# Swaps in a minibinder against an MmcB-related protein

The target is the DNA repair protein MmcB-related protein from Alphaproteobacteria.

Target sequence: MIMICSHSNMSNRRKTTLELTRGVCRLFETLGFATLKEFKLPNRRRVDVIAMDPKGNFSIIEVKSTIGDYKTDNKWLEYLPYCQQFYFAVPYNFPTEIIPKECGIIVADAFDAAVKKDSFRSKLNPIRHRHQLIRFGYVAGTRVNQPDCASIKSHAF

Starting binder sequence: MSEEARRLEEEARRLIRRAEIVLRQAEGAHPETAAKVRRALERVRRAYEAYRRSGHDPEIEPELLAALADLSYFSIELALRLAQ

Computed backbone of the complex, before any changes:
């Protein structure tokens, strides 16, 4: 929803969320993970970022740019069965004490991100895990050959 | 050079550049936070050069990653204080 005076506020919040998301992806890629944005889980929910390490372990990261975004969103509980680790990515001044102790915390801004607190590790149901690996690979393969990826210009190899 | 080593070098250079910009913008303000950034920056520079000179020795990667994490965190903190 966009209001006249609040169009800049909604646009700034969306811009901030996109910048935080980009930083999260960069952080995980530096740590050796492959990442996908806006990944659809089998329960039809869409997560902001899913990351897979070389051994197939999944982390899900939800970006919350404001306290209000955090407090009004209970959907993240439905993501927990689909990852070994779960993080909230928030701005530096976010009151992180309200985040459950089991969840990881990433602090980010427009340029960088850093893990402030690592997530507890959970086991993933083996059948769900196998399906997630297949789904991740399928989505990644499909996206890498989309016109947008081609127009980004895979450099002249 | 491996794709992973190339990415790590690029990230190190990027974080070093950002830290240098934020420190310049601080101009002596917030000295405790700036000192954290400077210490992390020195740690990153040393680890980064060692990583390059060794031909991307994987035994150096943990120290470089730890130093980058600190530099990222303190640079974010300093940037926020400057914006307030």

All structures and binding outcomes here are computed predictions, not measurements.

## I76P

The starting binder is the first template, the design each mutant must beat. Its I76, on helix 3, nestles against target Y92, V107, A108, D109, D112 and A113. What's I76P likely to do to binding?

Prediction: Likely diminish it greatly. The mutant has no reliable placement on the target. Proline probably both fits this patch poorly and distorts the helix.

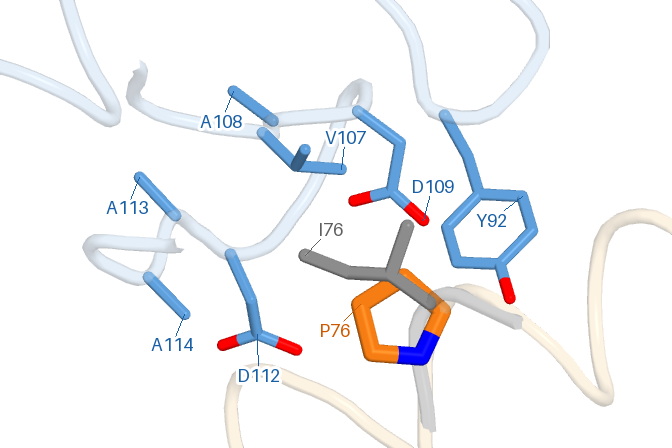
I76P overlaid on the template's pose near target Y92, V107 and A113, with the old side chain gray, the new one orange and target residues blue. Dashes in these pictures mark polar contacts in a single prediction; some don't hold up in repeat predictions, and the text doesn't count them.

## R14G

On binder helix 1, R14 forms a salt bridge with target D112, hydrogen-bonds to the F111 backbone and lies against the similarly charged R26. Does R14G tend to improve or spoil binding?

Prediction: It is expected to spoil it badly. No convincing complex emerges. Glycine has no side chain to make those bonds, and its flexibility may also loosen the helix.

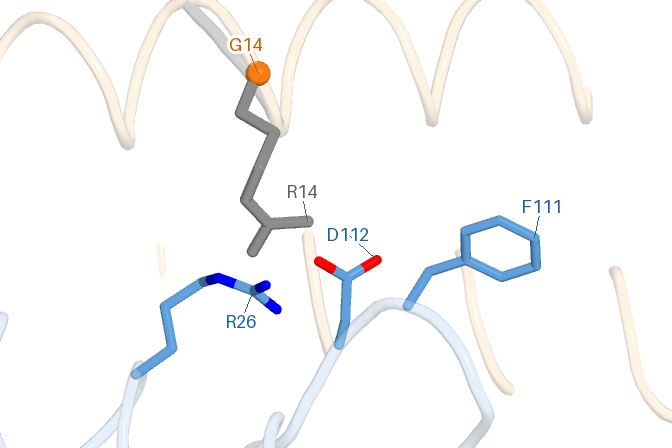
R14G on the template's pose, with target R26, F111 and D112.

## L15F

Binder L15, on helix 1, rests against target D112. Does L15F reduce the binder's affinity?

Prediction: Yes, modelled affinity falls sharply. The binder's position becomes uncertain. Phenylalanine is still hydrophobic, but its rigid ring may be too bulky beside the target's D112 loop.

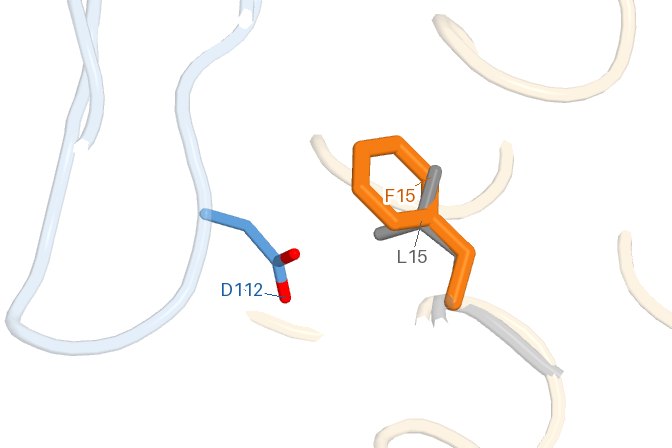
L15F on the template's pose, beside target D112.

## L8K

Binder L8, on helix 1, only grazes target T30. What would you expect L8K to do to the strength of binding, if anything?

Prediction: Probably strengthen it greatly, and this mutant becomes the template. K8 also just grazes target T30, so the contacts don't explain the gain. Lysine may suit a partly exposed site better than a greasy leucine does.

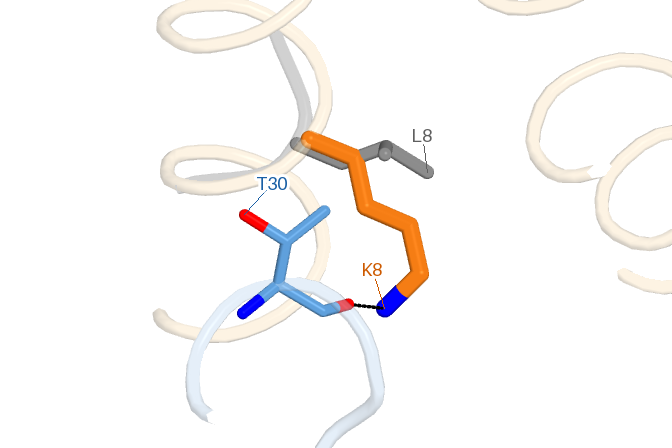
L8K beside target T30.

## K8S

The template's new K8 has only that glancing contact with target T30. What's the call on K8S: keep, cut, or indifferent?

Prediction: Cut; computed binding is far worse, so K8 stays. The mutant finds no dependable binding position. Serine lacks lysine's charge and favors helices less, and either difference could matter.

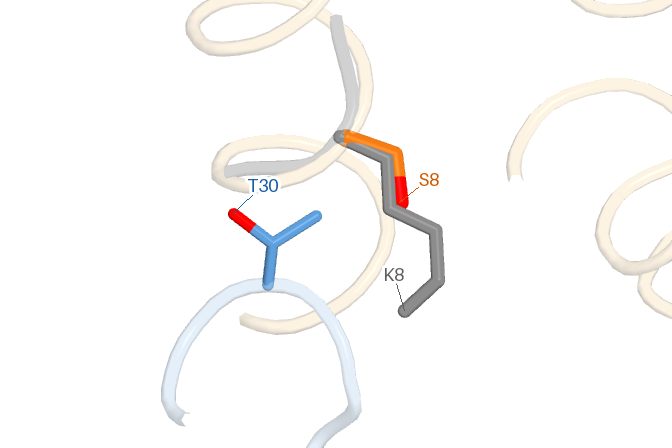
K8S on the template's pose, near target T30.

## I76N

Binder I76 covers the target patch of Y92, V107, A108, D109, D112 and A113. Does I76N give the target a stronger partner than the template?

Prediction: No, a much weaker one is expected. The model cannot settle on a complex. Asparagine is close to isoleucine in size, but its polar amide is probably a poor substitute for a closely fitted hydrocarbon.

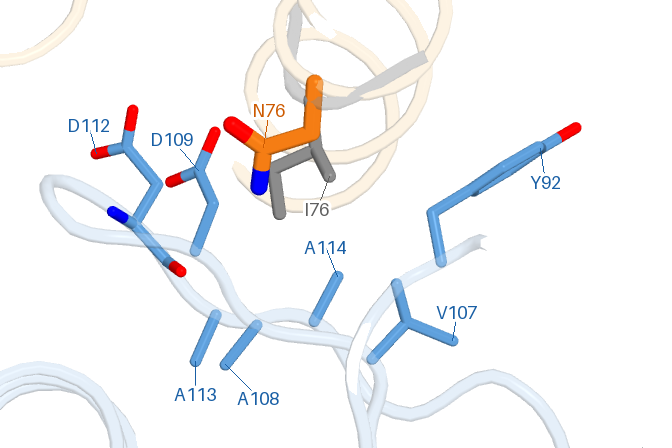
I76N on the template's pose, among target V107, A108 and A113.

## R7K

Binder R7, early in helix 1, makes a salt bridge with target E29. What's R7K likely to do to binding?

Prediction: Likely nothing, and the template keeps R7. K7 only brushes target E29, which suggests that the salt bridge contributes little, at least while a positive charge remains nearby.

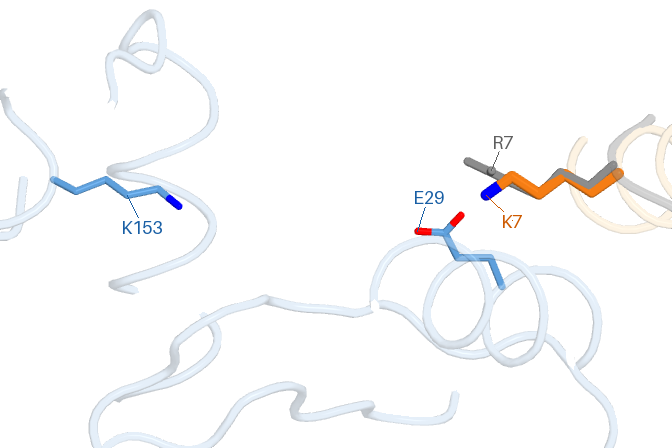
R7K with target E29 and K153.

## I76L

Binder I76 meets the target's Y92, the strand residues V107, A108 and A113, and the loop residues D109 and D112. Would swapping in its isomer, I76L, improve or spoil binding?

Prediction: It is expected to spoil it severely. No trustworthy arrangement is found. Leucine has the same volume and similar hydrophobicity but branches one carbon farther out, so exact shape appears to matter.

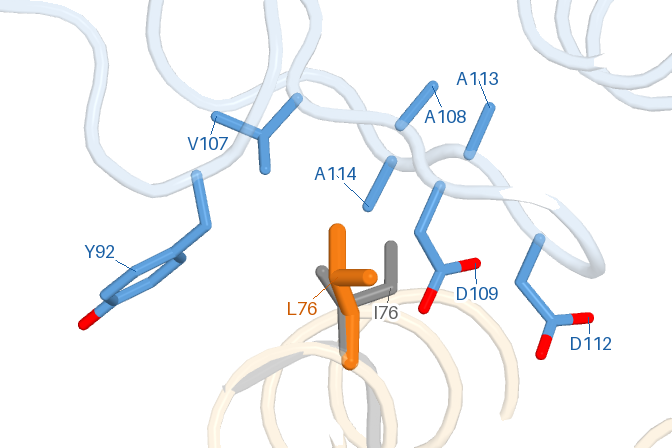
I76L on the template's pose, facing target Y92, V107 and A113.

## L15R

Binder L15 leans on the target's acidic D112. Does L15R reduce affinity?

Prediction: Yes, predicted affinity decreases. R15 skims target L27, T30, D112 and A113 without forming a salt bridge. Binder S72 gains contact with target D112 but loses its hydrogen bond to the A113 backbone, while binder E11 and L65 lose their packing against target R26 and L31, respectively. The larger side chain seems to nudge the interface out of alignment.

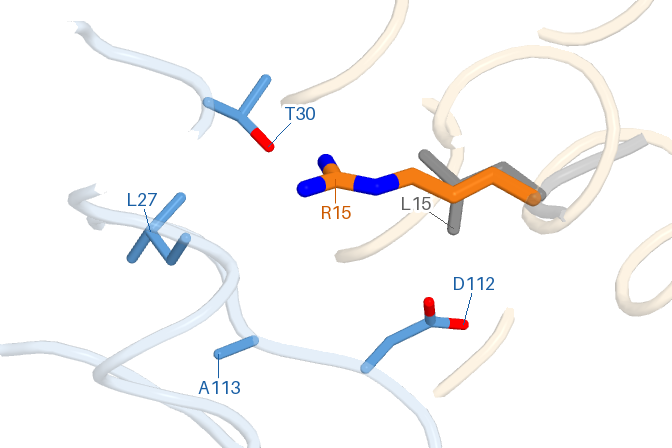
L15R with target L27, T30, D112 and A113.

## R18E

Binder R18, on helix 1, forms salt bridges with target D109 and D112 and lies against F111. What would you expect from R18E?

Prediction: Probably far weaker binding. The mutant cannot be placed with confidence. Reversing the charge likely turns attraction to the target's aspartates into repulsion.

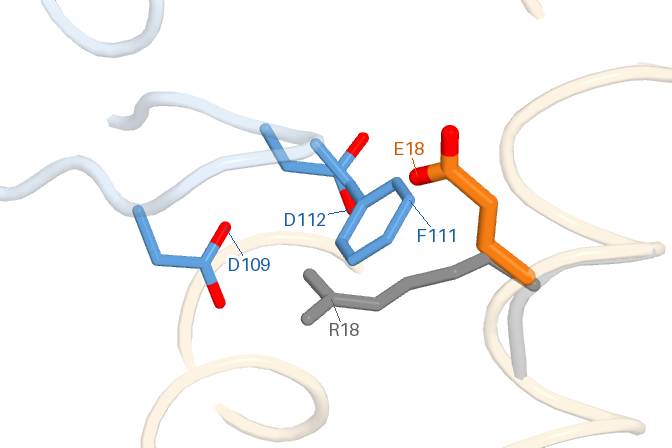
R18E on the template's pose, with target D109, F111 and D112.

## Y73V

Binder Y73, on helix 3, spreads across target Y92, V107, A114 and K116. Give me a call on Y73V: keep, cut, or indifferent?

Prediction: Cut; modelled binding worsens greatly. No clear binding mode remains. Valine is probably too short to span the surface that the aromatic ring covers.

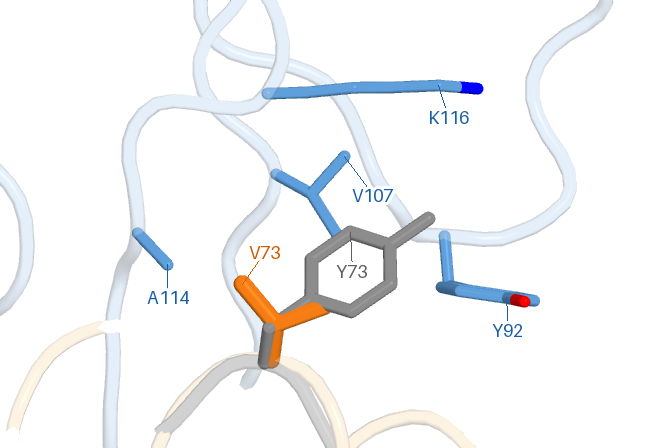
Y73V on the template's pose, with target Y92, V107, A114 and K116.

## A69G

Binder A69, on helix 3, makes faint contact with target A114. Could you check whether A69G gives the target a stronger partner?

Prediction: Yes, a stronger one is predicted, and G69 joins K8 in the template. Contact with target A114 stays faint, offering no clear explanation. Losing the methyl group may let the helix settle more comfortably against the target strand.

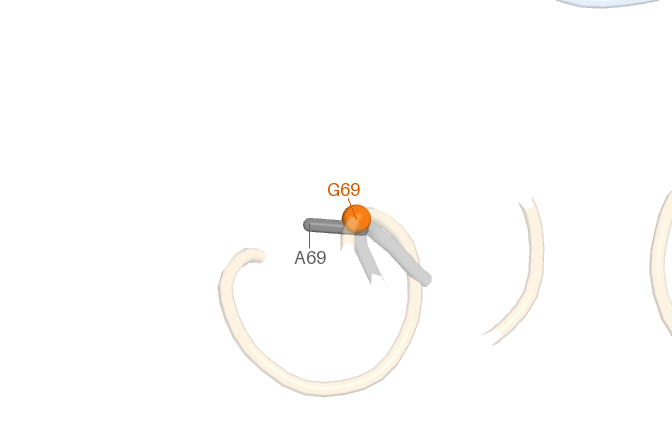
A69G, with no target residue close enough to be drawn.

## R14Y

Binder R14 sits against target R26 while bonding to target D112 and the F111 backbone. What's R14Y likely to do to binding?

Prediction: Likely diminish it drastically. The complex is no longer well defined. With both tiny glycine and bulky tyrosine faring poorly, the site appears to need arginine's charge and hydrogen bonding.

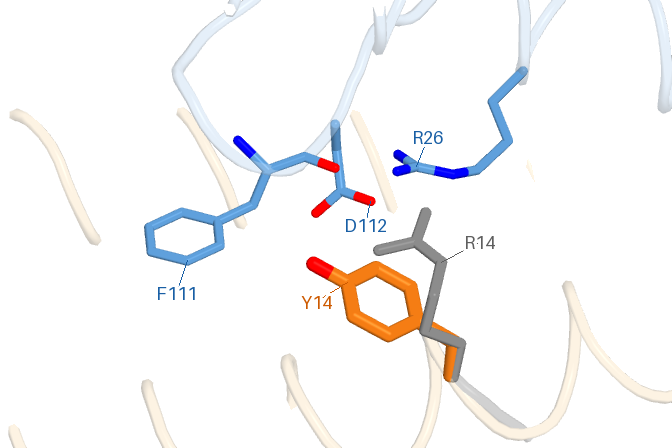
R14Y on the template's pose, near target R26, F111 and D112.

## I76T

Binder I76 presses into the target surface around V107, A108 and A113. Does I76T tend to improve or spoil binding?

Prediction: It spoils computed binding by a wide margin. The binder has no assured position. Threonine keeps isoleucine's branching next to the backbone, but is smaller and more polar, so branching alone seems insufficient.

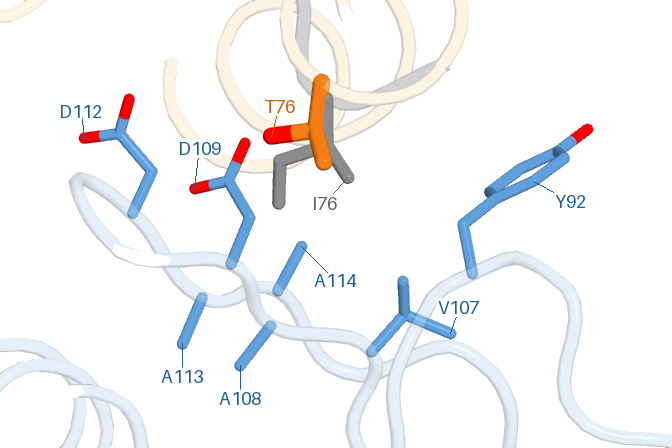
I76T on the template's pose, beside target V107, A108 and A113.

## G69E

The template's G69 scarcely reaches target A114. Does G69E reduce the binder's affinity?

Prediction: Yes, expected affinity drops steeply, and G69 stays. No credible complex results. Glycine outdoes alanine and glutamate falls far behind, suggesting little room for a side chain, especially a charged one.

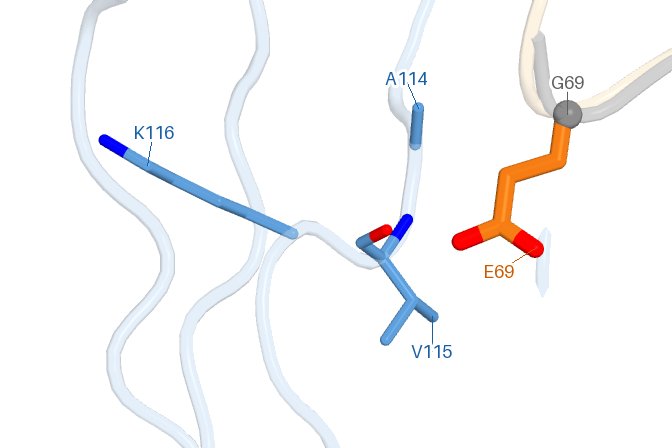
G69E on the template's pose, with target A114, V115 and K116.

## L80F

Binder L80, near the end of helix 3, contacts the target loop residues Y92 and N93. What would you expect L80F to do to binding, if anything?

Prediction: Probably strengthen it, so F80 enters the template. It meets the same target residues, Y92 and N93. A broad aromatic ring may simply fit against the tyrosine better than leucine does.

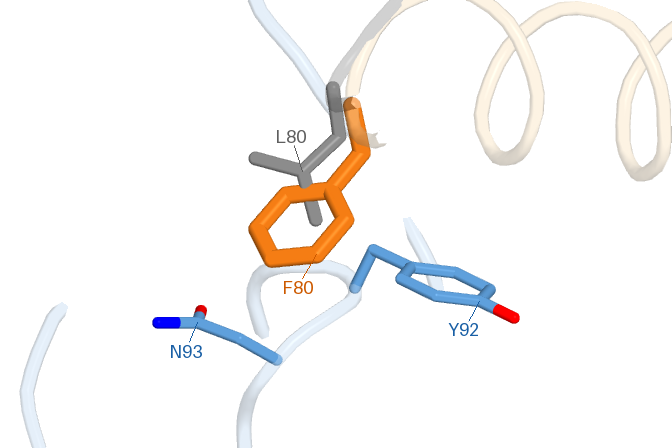
L80F with target Y92 and N93.

## I76H

In this template, binder I76 touches target V107, A108, D109, D112 and A113, but no longer packs against Y92. Is I76H a keep, a cut, or a matter of indifference?

Prediction: A cut; predicted binding is much worse. The mutant lacks a reliable fit. Histidine's flat, polar ring probably cannot match a site that seems to demand both isoleucine's shape and its hydrophobicity.

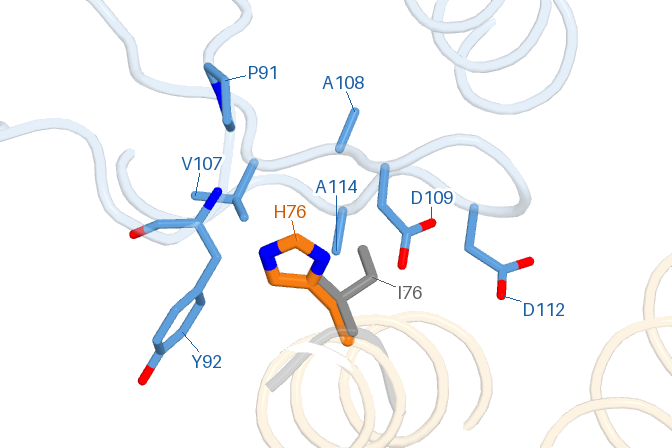
I76H on the template's pose, near target Y92, V107, D109 and D112.

## R7K with G69 and F80 in place

Binder R7 now rests against target E29 without a salt bridge. Does R7K give the target a stronger partner than this template?

Prediction: No, an equivalent one is expected, so R7 remains. K7 again makes only light contact with target E29, consistent with a peripheral site that accepts either positive residue.

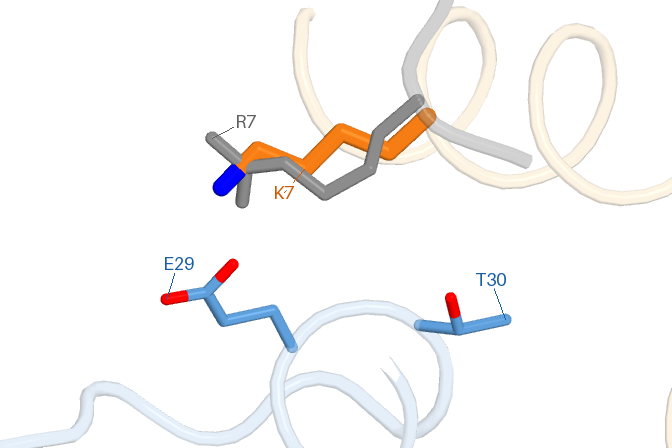
R7K with target E29 and T30.

## What does this target want from a binder?

The best design carries L8K/A69G/L80F. It is predicted to bind far better than the starting binder, and its interface is modelled with confidence.

Final binder sequence: MSEEARRKEEEARRLIRRAEIVLRQAEGAHPETAAKVRRALERVRRAYEAYRRSGHDPEIEPELLAALGDLSYFSIELAFRLAQ

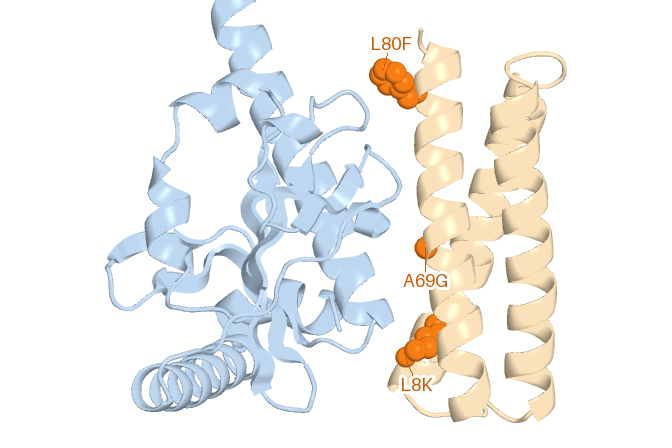
The final complex, with the target pale blue, the binder pale orange and the side chains that differ from the start as orange spheres.

On binder helix 1, the predictions favor arginines at 14 and 18 to engage the target's acidic loop, which holds D109, F111 and D112. Between them, binder position 15 does better with leucine than with the larger phenylalanine or arginine. Position 8 prefers lysine to leucine or serine despite making little contact, and position 7 accepts arginine or lysine.

On binder helix 3, the predictions favor a close fit to the target's strands and its Y92 loop: isoleucine at 76, aromatic rings at 73 and 80, and glycine at 69. Binder S72 and E77 add hydrogen bonds to the target's A113 backbone and Y92, respectively, though no swap tests their worth.

The predictions argue against removing or reversing the positive charge at binder positions 14 and 18, crowding 15 or 69, and shrinking 73. They also argue against disturbing I76, where even leucine is expected to cost a great deal of binding.